The target was the translation initiation factor IF-2 N-terminal domain-containing protein of Francisella tularensis.

Target sequence: AKKGNLKAPKVKKQEFPKPVENTVRTVEIHEGLTVSELAQKMAVKGAEIVQVLFNMGVMATINPSLDQDTAILIVEEMGHKYTLH

Starting nanobody, numbered sequentially along the chain: QVQLVESGGGSVQAGGSLRLSCAASGSISNIYMLGWFRQAPGKEREGVAALSVNGDLFYYANSVKGRFTVSLDNAKNTVYLQMNSLKPEDTALYYCAAAAIFPISDSDPKEIIYWGQGTQVTVSA

Computed backbone of the complex, before any changes:
């Protein structure tokens, strides 16, 4: 089996969005949540979150803290639910 | 303070090319990402292309991959957007943006985003 970037197994004629076939997660959002923490909670790379922010017109990096409204938008854009801490 | 000055916008026919430039000046030593955003009439601002100053990270909108290339000339403190195979839907006001971090406090570093005034790109069918 391949390690690293190998993703969900592919069945002939199926197209899966990447991890979307996995369950919807409920992400706890607290003050000071960083891009790195949010990526970990959603099981994605931080660069994927930066890409989502970039697509939404936001200039952001992997390290900065996210305000709650921004974290909510990211979580929802990536197909998850949230709770506020 | 950082100042960003865009240039290179204009009108072209579909299929044409343009190269945008953004010269950064001022307190630029703490800039770690530079890039381009755009806003078309009636639409939300969106990212177009960006890169980290250290060259490790590149971001592109899916709609521009293969057609646009972002690059940085460190000696001139200038980021470029080479736009090829332009389409009418690329018509927008293009903004340069820079992200900077200032280590004023180890526990609370300050991140500031600087924006240029924008340069218009118009692509006619």
């Amino acid at each position: 089996a391949k390690k690293g970037n190998l993703k969900a197994p592919k069945v002939k004629k199926q197209e899966f969005p990447k991890p979307v076939e996995n369950t919807v997660r409920t992400v706890e959002i607290h003050e000071g949540l960083t891009v790195s923490e949010l990526a970990q909670k959603m099981a994605v790379k931080g660069a994927e979150i930066v890409q989502v922010l970039f697509n939404m017109g936001v200039m952001a990096t992997i390290n900065p803290s996210l305000d709650q409204d921004t974290a909510i938008l990211i979580v929802e854009e990536m197909g998850h639910k949230y709770t506020l801490h | 303070q950082v100042q960003l000055v865009e240039s290179g916008g204009g009108s072209v026919q579909a299929g044409g090319s343009l190269r945008l430039s953004c010269a950064a000046s001022g307190s630029i030593s703490n800039i770690y990402m530079l890039g381009w955003f755009r806003q078309a009439p009636g639409k939300e601002r969106e990212g177009v292309a960006a890169l980290s100053v250290n060259g490790d990270l590149f971001y592109y909108a899916n709609s521009v991959k293969g057609r646009f290339t972002v690059s940085l000339d460190n000696a001139k403190n200038t980021v470029y957007l080479q736009m090829n195979s332009l389409k009418p839907e690329d018509t927008a006001l293009y903004y340069c943006a820079a992200a900077a971090i200032f280590p004023i406090s180890d526990s609370d570093p300050k991140e500031i985003i600087y924006w240029g005034q924008g340069t218009q790109v118009t692509v006619s069918a």

All structures and effects on binding described here were inferred by computation, not observed in experiments.

## Step 1: Y32Q and G35V

Together, the CDR1 mutations Y32Q and G35V greatly reduced predicted binding. Binder Y32 had hydrogen-bonded to and rested against target T61, while G35 had grazed target M59. The variant gave no reliable pose, so its contacts were unknown. Valine may have crowded a site suited to glycine, but the two effects could not be separated.

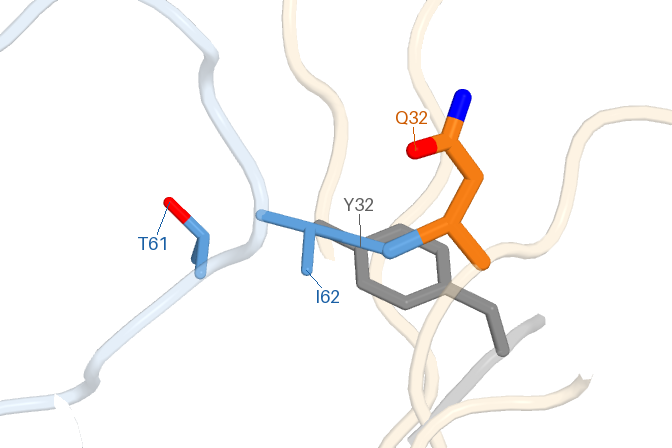
Y32Q near target T61 and I62, with the old side chain gray, the new one orange and target residues blue. Only one of the repeated predictions is pictured each time, with dashes for its possible hydrogen bonds; only those that persist from model to model count as bonds in the text.

## Step 2: L34M and E111D

Predicted binding was essentially unchanged by L34M in CDR1 and E111D in CDR3. Binder residue 34 only brushed target M59 in either form. In a shifted pose, the shorter aspartate kept the glutamate's contact with target P64 and added packing and a hydrogen bond to target T61, without evident gain. The starting nanobody remained the working design.

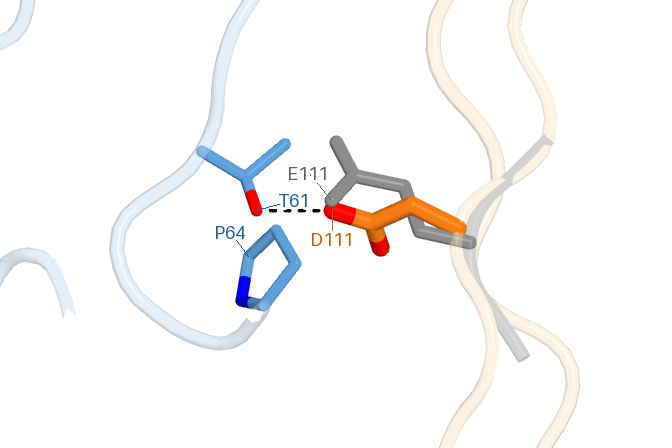
E111D with target T61 and P64, the old binder laid onto the new pose.

## Step 3: Y32Q, L57M, Y59N and E111L

This combination was predicted to be neutral and was not retained. In CDR2, binder Y59 had covered target A47, V50, Q51 and F54. The smaller asparagine kept the F54 contact and hydrogen-bonded to Q51, while binder M57 reached target V50 and I62.

As the pose shifted, binder Q32 lost the tyrosine's bond to target T61, binder M33 gained contact with that threonine, and binder L111 lay against target A60 and P64. Gains and losses may have cancelled. Y32Q was evidently tolerable in this setting, casting more suspicion on G35V in step 1.

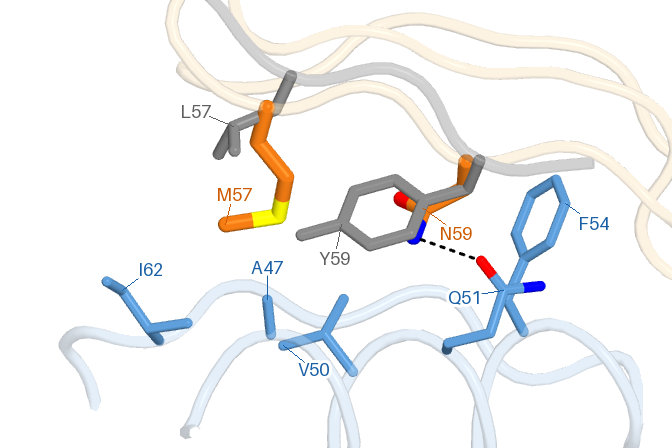
Y59N and L57M with target A47, V50, Q51, F54 and I62.

## Step 4: G35I, Y59E, A98Q and I113F

These four mutations were disfavored by the calculation, and no dependable pose emerged. Binder G35, A98 and I113 had all bordered target M59, the first two only lightly, and each became larger. Y59E replaced an aromatic ring with a charge beside a largely nonpolar helix face. Either crowding or burial of that charge could have been responsible.

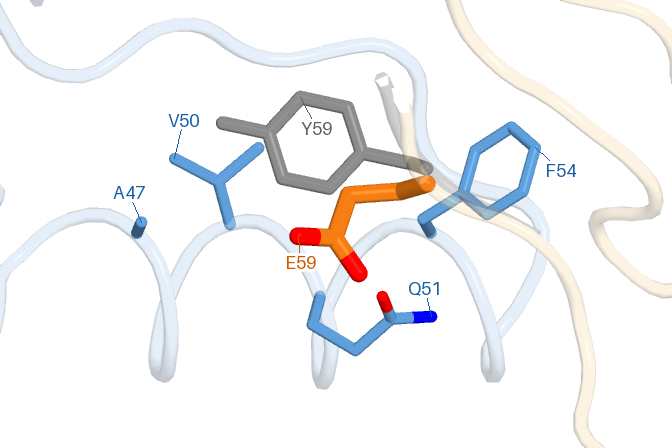
Y59E, laid onto the earlier pose, with target A47, V50, Q51 and F54.

## Step 5: A50L and Y59W

Predicted affinity was lower with A50L and Y59W. Both original CDR2 residues had contacted target F54, and the variant could not be placed with confidence. Although both replacements were hydrophobic, enlarging two side chains around the same ring may have exceeded the available space.

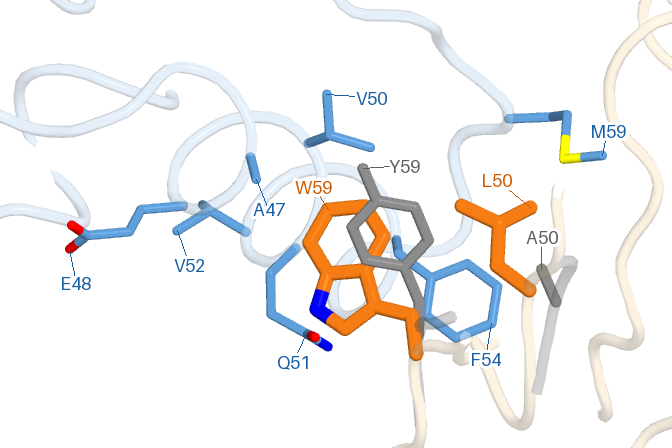
Y59W and A50L, laid onto the earlier pose, with target A47, E48, V50, Q51, V52, F54 and M59.

## Step 6: E111N and I113T

The CDR3 pair E111N and I113T left predicted binding about the same. The pose moved, binder N111 lost steady contact with the target, and T113 only skimmed target M59, where isoleucine had packed. Neither original contact therefore seemed essential, and the working design stayed as it was.

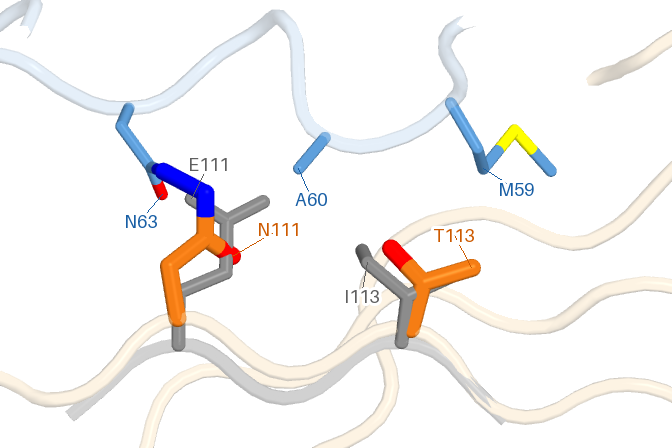
E111N and I113T with target M59, A60 and N63, the old binder laid onto the new pose.

## Step 7: M33V, L34V, A97W and E111V

This set was predicted to be strongly deleterious, and it yielded no trustworthy pose. Binder M33 had lain against target M59, with L34 and A97 at the fringe of the same residue, while E111 had met target P64. Shortening the binder's methionine could have removed useful packing, and tryptophan could have overfilled the alanine site, but neither was tested alone.

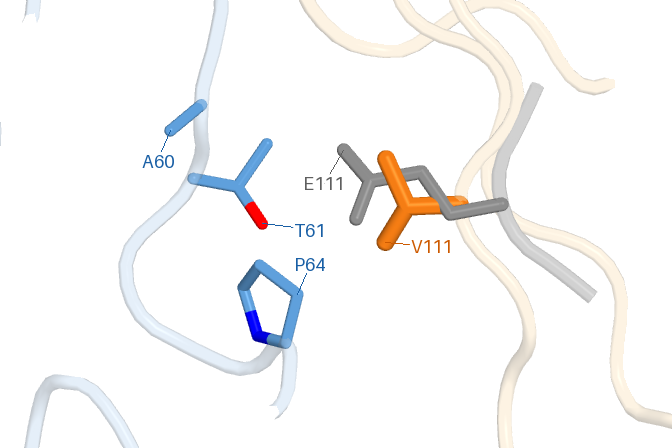
E111V, laid onto the earlier pose, with target A60, T61 and P64.

## Step 8: Y59F, A99E, P109L and I113T

Predicted binding was improved by Y59F, A99E, P109L and I113T, and all four entered the working design. Binder F59 covered the same four helix residues as tyrosine. In CDR3, E99 kept alanine's contact with target M59, T113 loosened its own, and residue 109 still had no steady partner. The pose shifted, and binder Y32 stopped packing against target T61. These contacts did not explain the gain.

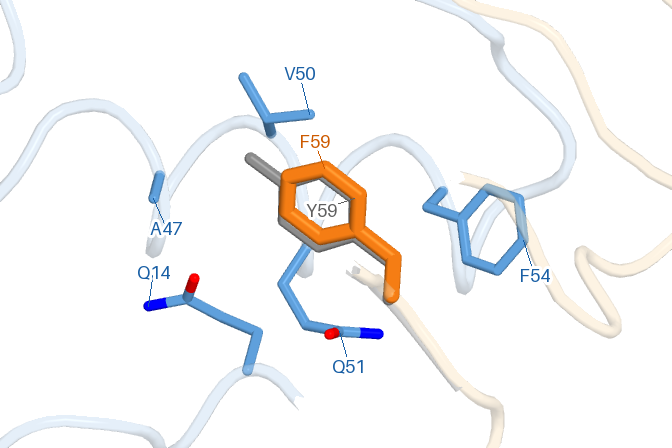
Y59F with target Q14, A47, V50, Q51 and F54, the old binder laid onto the new pose.

## Step 9: I101V and E111G

The calculation favored I101V and E111G, and both CDR3 mutations were carried forward. Binder residue 101 moved from target T61 to P64. Glycine at 111 gave up the glutamate's hydrogen bond to T61 and most of its packing. In the new pose, however, binder M33 and E99 met target T61, and L109 reached target N63. The smaller side chains may have let CDR3 settle more closely against this target loop.

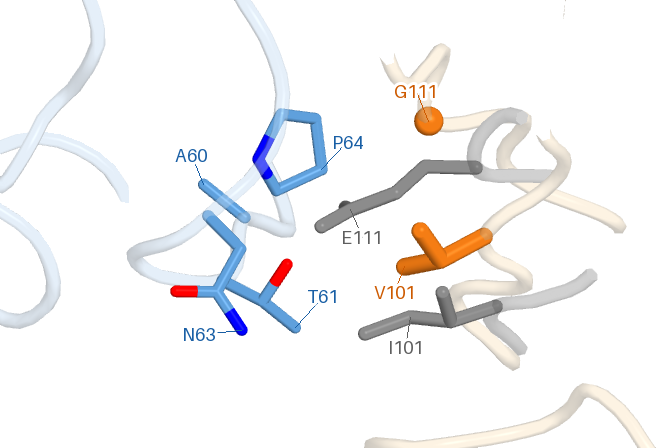
E111G and I101V with target A60, T61, N63 and P64.

## Step 10: F59V and D108S

F59V and D108S were predicted to impair binding. Binder V59 still touched target Q51 and F54 but no longer reached A47 or V50, which binder L57 took over. Binder E99 exchanged packing against target T61 for a bond to its backbone. Since residue 108 remained marginal to target S65, loss of the broad aromatic surface was the likelier cause, although asparagine had been tolerated among other mutations in step 3.

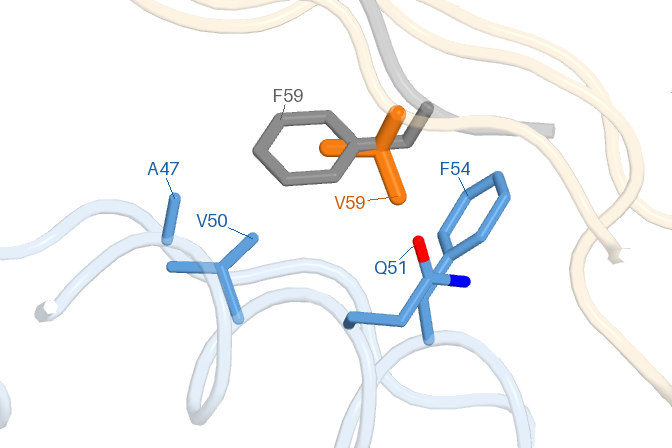
F59V with target A47, V50, Q51 and F54.

## Step 11: F59Y and E99H

With F59Y and E99H, predicted affinity was higher, and this variant became the working design. The restored tyrosine contacted the same residues as phenylalanine. Binder H99 kept the glutamate's packing along target M59, A60 and T61 and added hydrogen bonds to the M59 backbone and to T61. Binder A97 also closed against target M59.

Histidine offers a flat ring that can both donate and accept hydrogen bonds, which plausibly suited this uncharged loop. Its contribution was not isolated from that of F59Y.

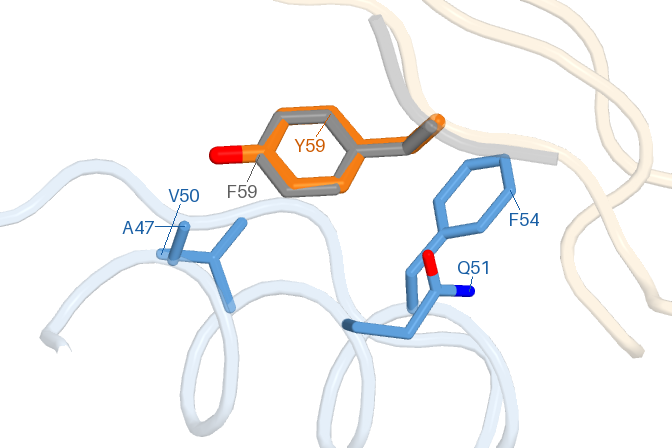
F59Y with target A47, V50, Q51 and F54.

## Step 12: H99E and S107G

Combining H99E with S107G sharply lowered predicted affinity. Binder E99 stayed against target M59 and T61 but lost the A60 contact and both hydrogen bonds. Binder residue 107 had no lasting target contact in either form, which pointed to the histidine, though glycine could also have loosened CDR3.

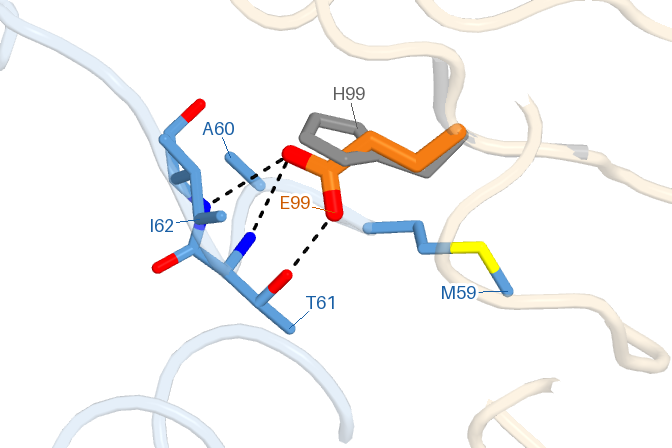
H99E with target M59, A60, T61 and I62, the old binder laid onto the new pose.

## Step 13: A50V and Y59F

A50V with Y59F was strongly disfavored by the calculation. The binder's new valine touched target M59 as well as F54, and binder T113 also gained contact with M59. However, binder F59 lost target A47, binder Y60 lost its backbone hydrogen bond to target Q51, and H99 lost its bond to target T61. Phenylalanine had been accommodated in step 8, so the branched valine may have wedged the surfaces apart.

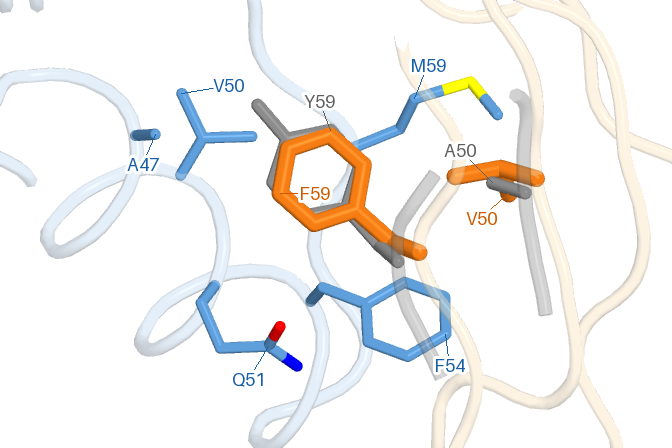
Y59F and A50V with target A47, V50, Q51, F54 and M59.

## Step 14: L57N and H99E

Predicted binding was reduced by L57N and H99E. Binder N57 made slight contact with target A47, where leucine had had no steady partner, and binder M33 gained target V50. Binder E99 preserved all of histidine's packing partners but neither hydrogen bond, suggesting that packing alone was insufficient there.

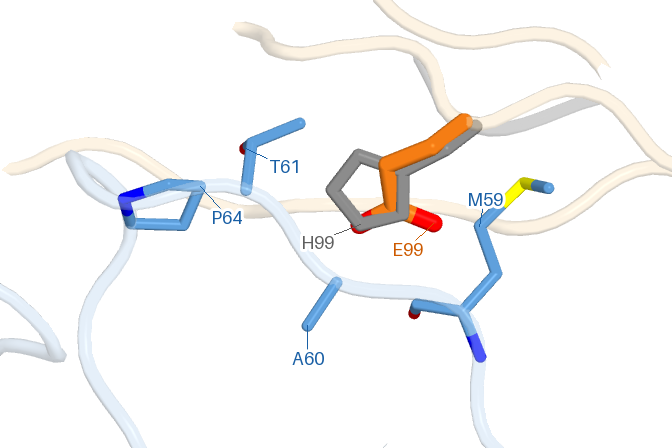
H99E with target M59, A60, T61 and P64.

## Step 15: L34M and H99E

A large fall in predicted binding followed L34M and H99E. Binder residue 34 stayed peripheral to target M59, while E99 retained only its packing against that methionine. L34M had been part of a neutral pair in step 2, so removal of the histidine was again the more probable cause.

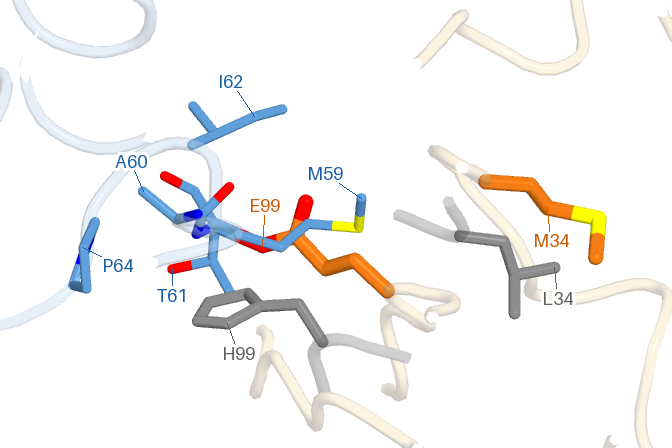
H99E and L34M with target M59, A60, T61, I62 and P64.

## Step 16: Y32L, H99L, K110Y and G111E

These mutations were predicted to be deleterious. Binder L99 lay against target M59 and A60, but its nonpolar side chain could not replace histidine's hydrogen bonds. Binder residue 32 still only grazed target T61, and residue 110 lost its faint contact with target P64.

The restored E111 bonded to T61 and packed against T61 and P64, while binder M33 lost T61, and V101 and L109 lost P64. Glutamate may have displaced its neighbors, consistent with step 9.

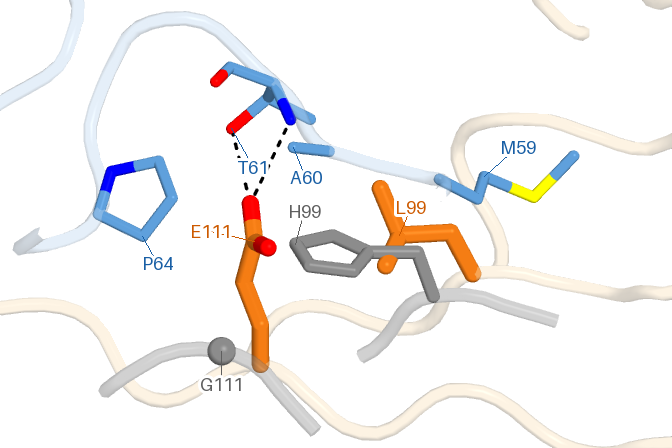
H99L and G111E with target M59, A60, T61 and P64.

## The resulting design

The best design was that of step 11, which differed from the start by A99H, I101V, P109L, E111G and I113T, all in CDR3. Its predicted binding was greatly improved over the start, with moderate confidence in the modelled interface.

Final sequence: QVQLVESGGGSVQAGGSLRLSCAASGSISNIYMLGWFRQAPGKEREGVAALSVNGDLFYYANSVKGRFTVSLDNAKNTVYLQMNSLKPEDTALYYCAAHAVFPISDSDLKGITYWGQGTQVTVSA

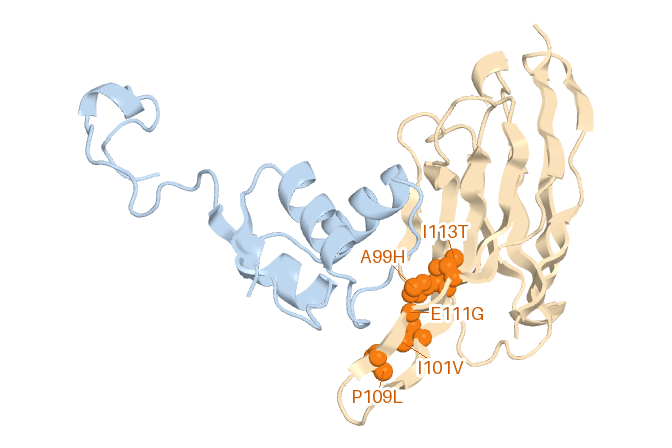
The final complex, with the target pale blue, the binder pale orange and side chains that differ from the start as orange spheres.

## What the predictions favored

On the target helix, the predictions favored an aromatic residue at binder position 59, tyrosine or phenylalanine, spanning target A47, V50, Q51 and F54, with a small alanine at binder position 50. The unmutated framework supported this region. Binder F37 covered target F54 and G57 through M59, while binder R45, G47 and Y60 made backbone-mediated hydrogen bonds to target G57, F54 and Q51, respectively.

Along the target loop, the clearest preference was for histidine at binder position 99, packing across target M59 to T61 and hydrogen-bonding at both ends. Binder M33 and A97 added nonpolar contact with target M59. Farther along, binder V101 and L109 met target P64, with L109 also touching N63 and bonding backbone to backbone with S65. Glycine at binder position 111 appeared to leave them room.

The calculations argued against replacing binder H99 with glutamate or leucine, and against larger residues at binder positions 35, 50, 97 and 98, although every such change was tested alongside others. Extra hydrogen bonds from binder position 111 came with no predicted gain, suggesting that a new contact helped only when the surrounding fit was preserved.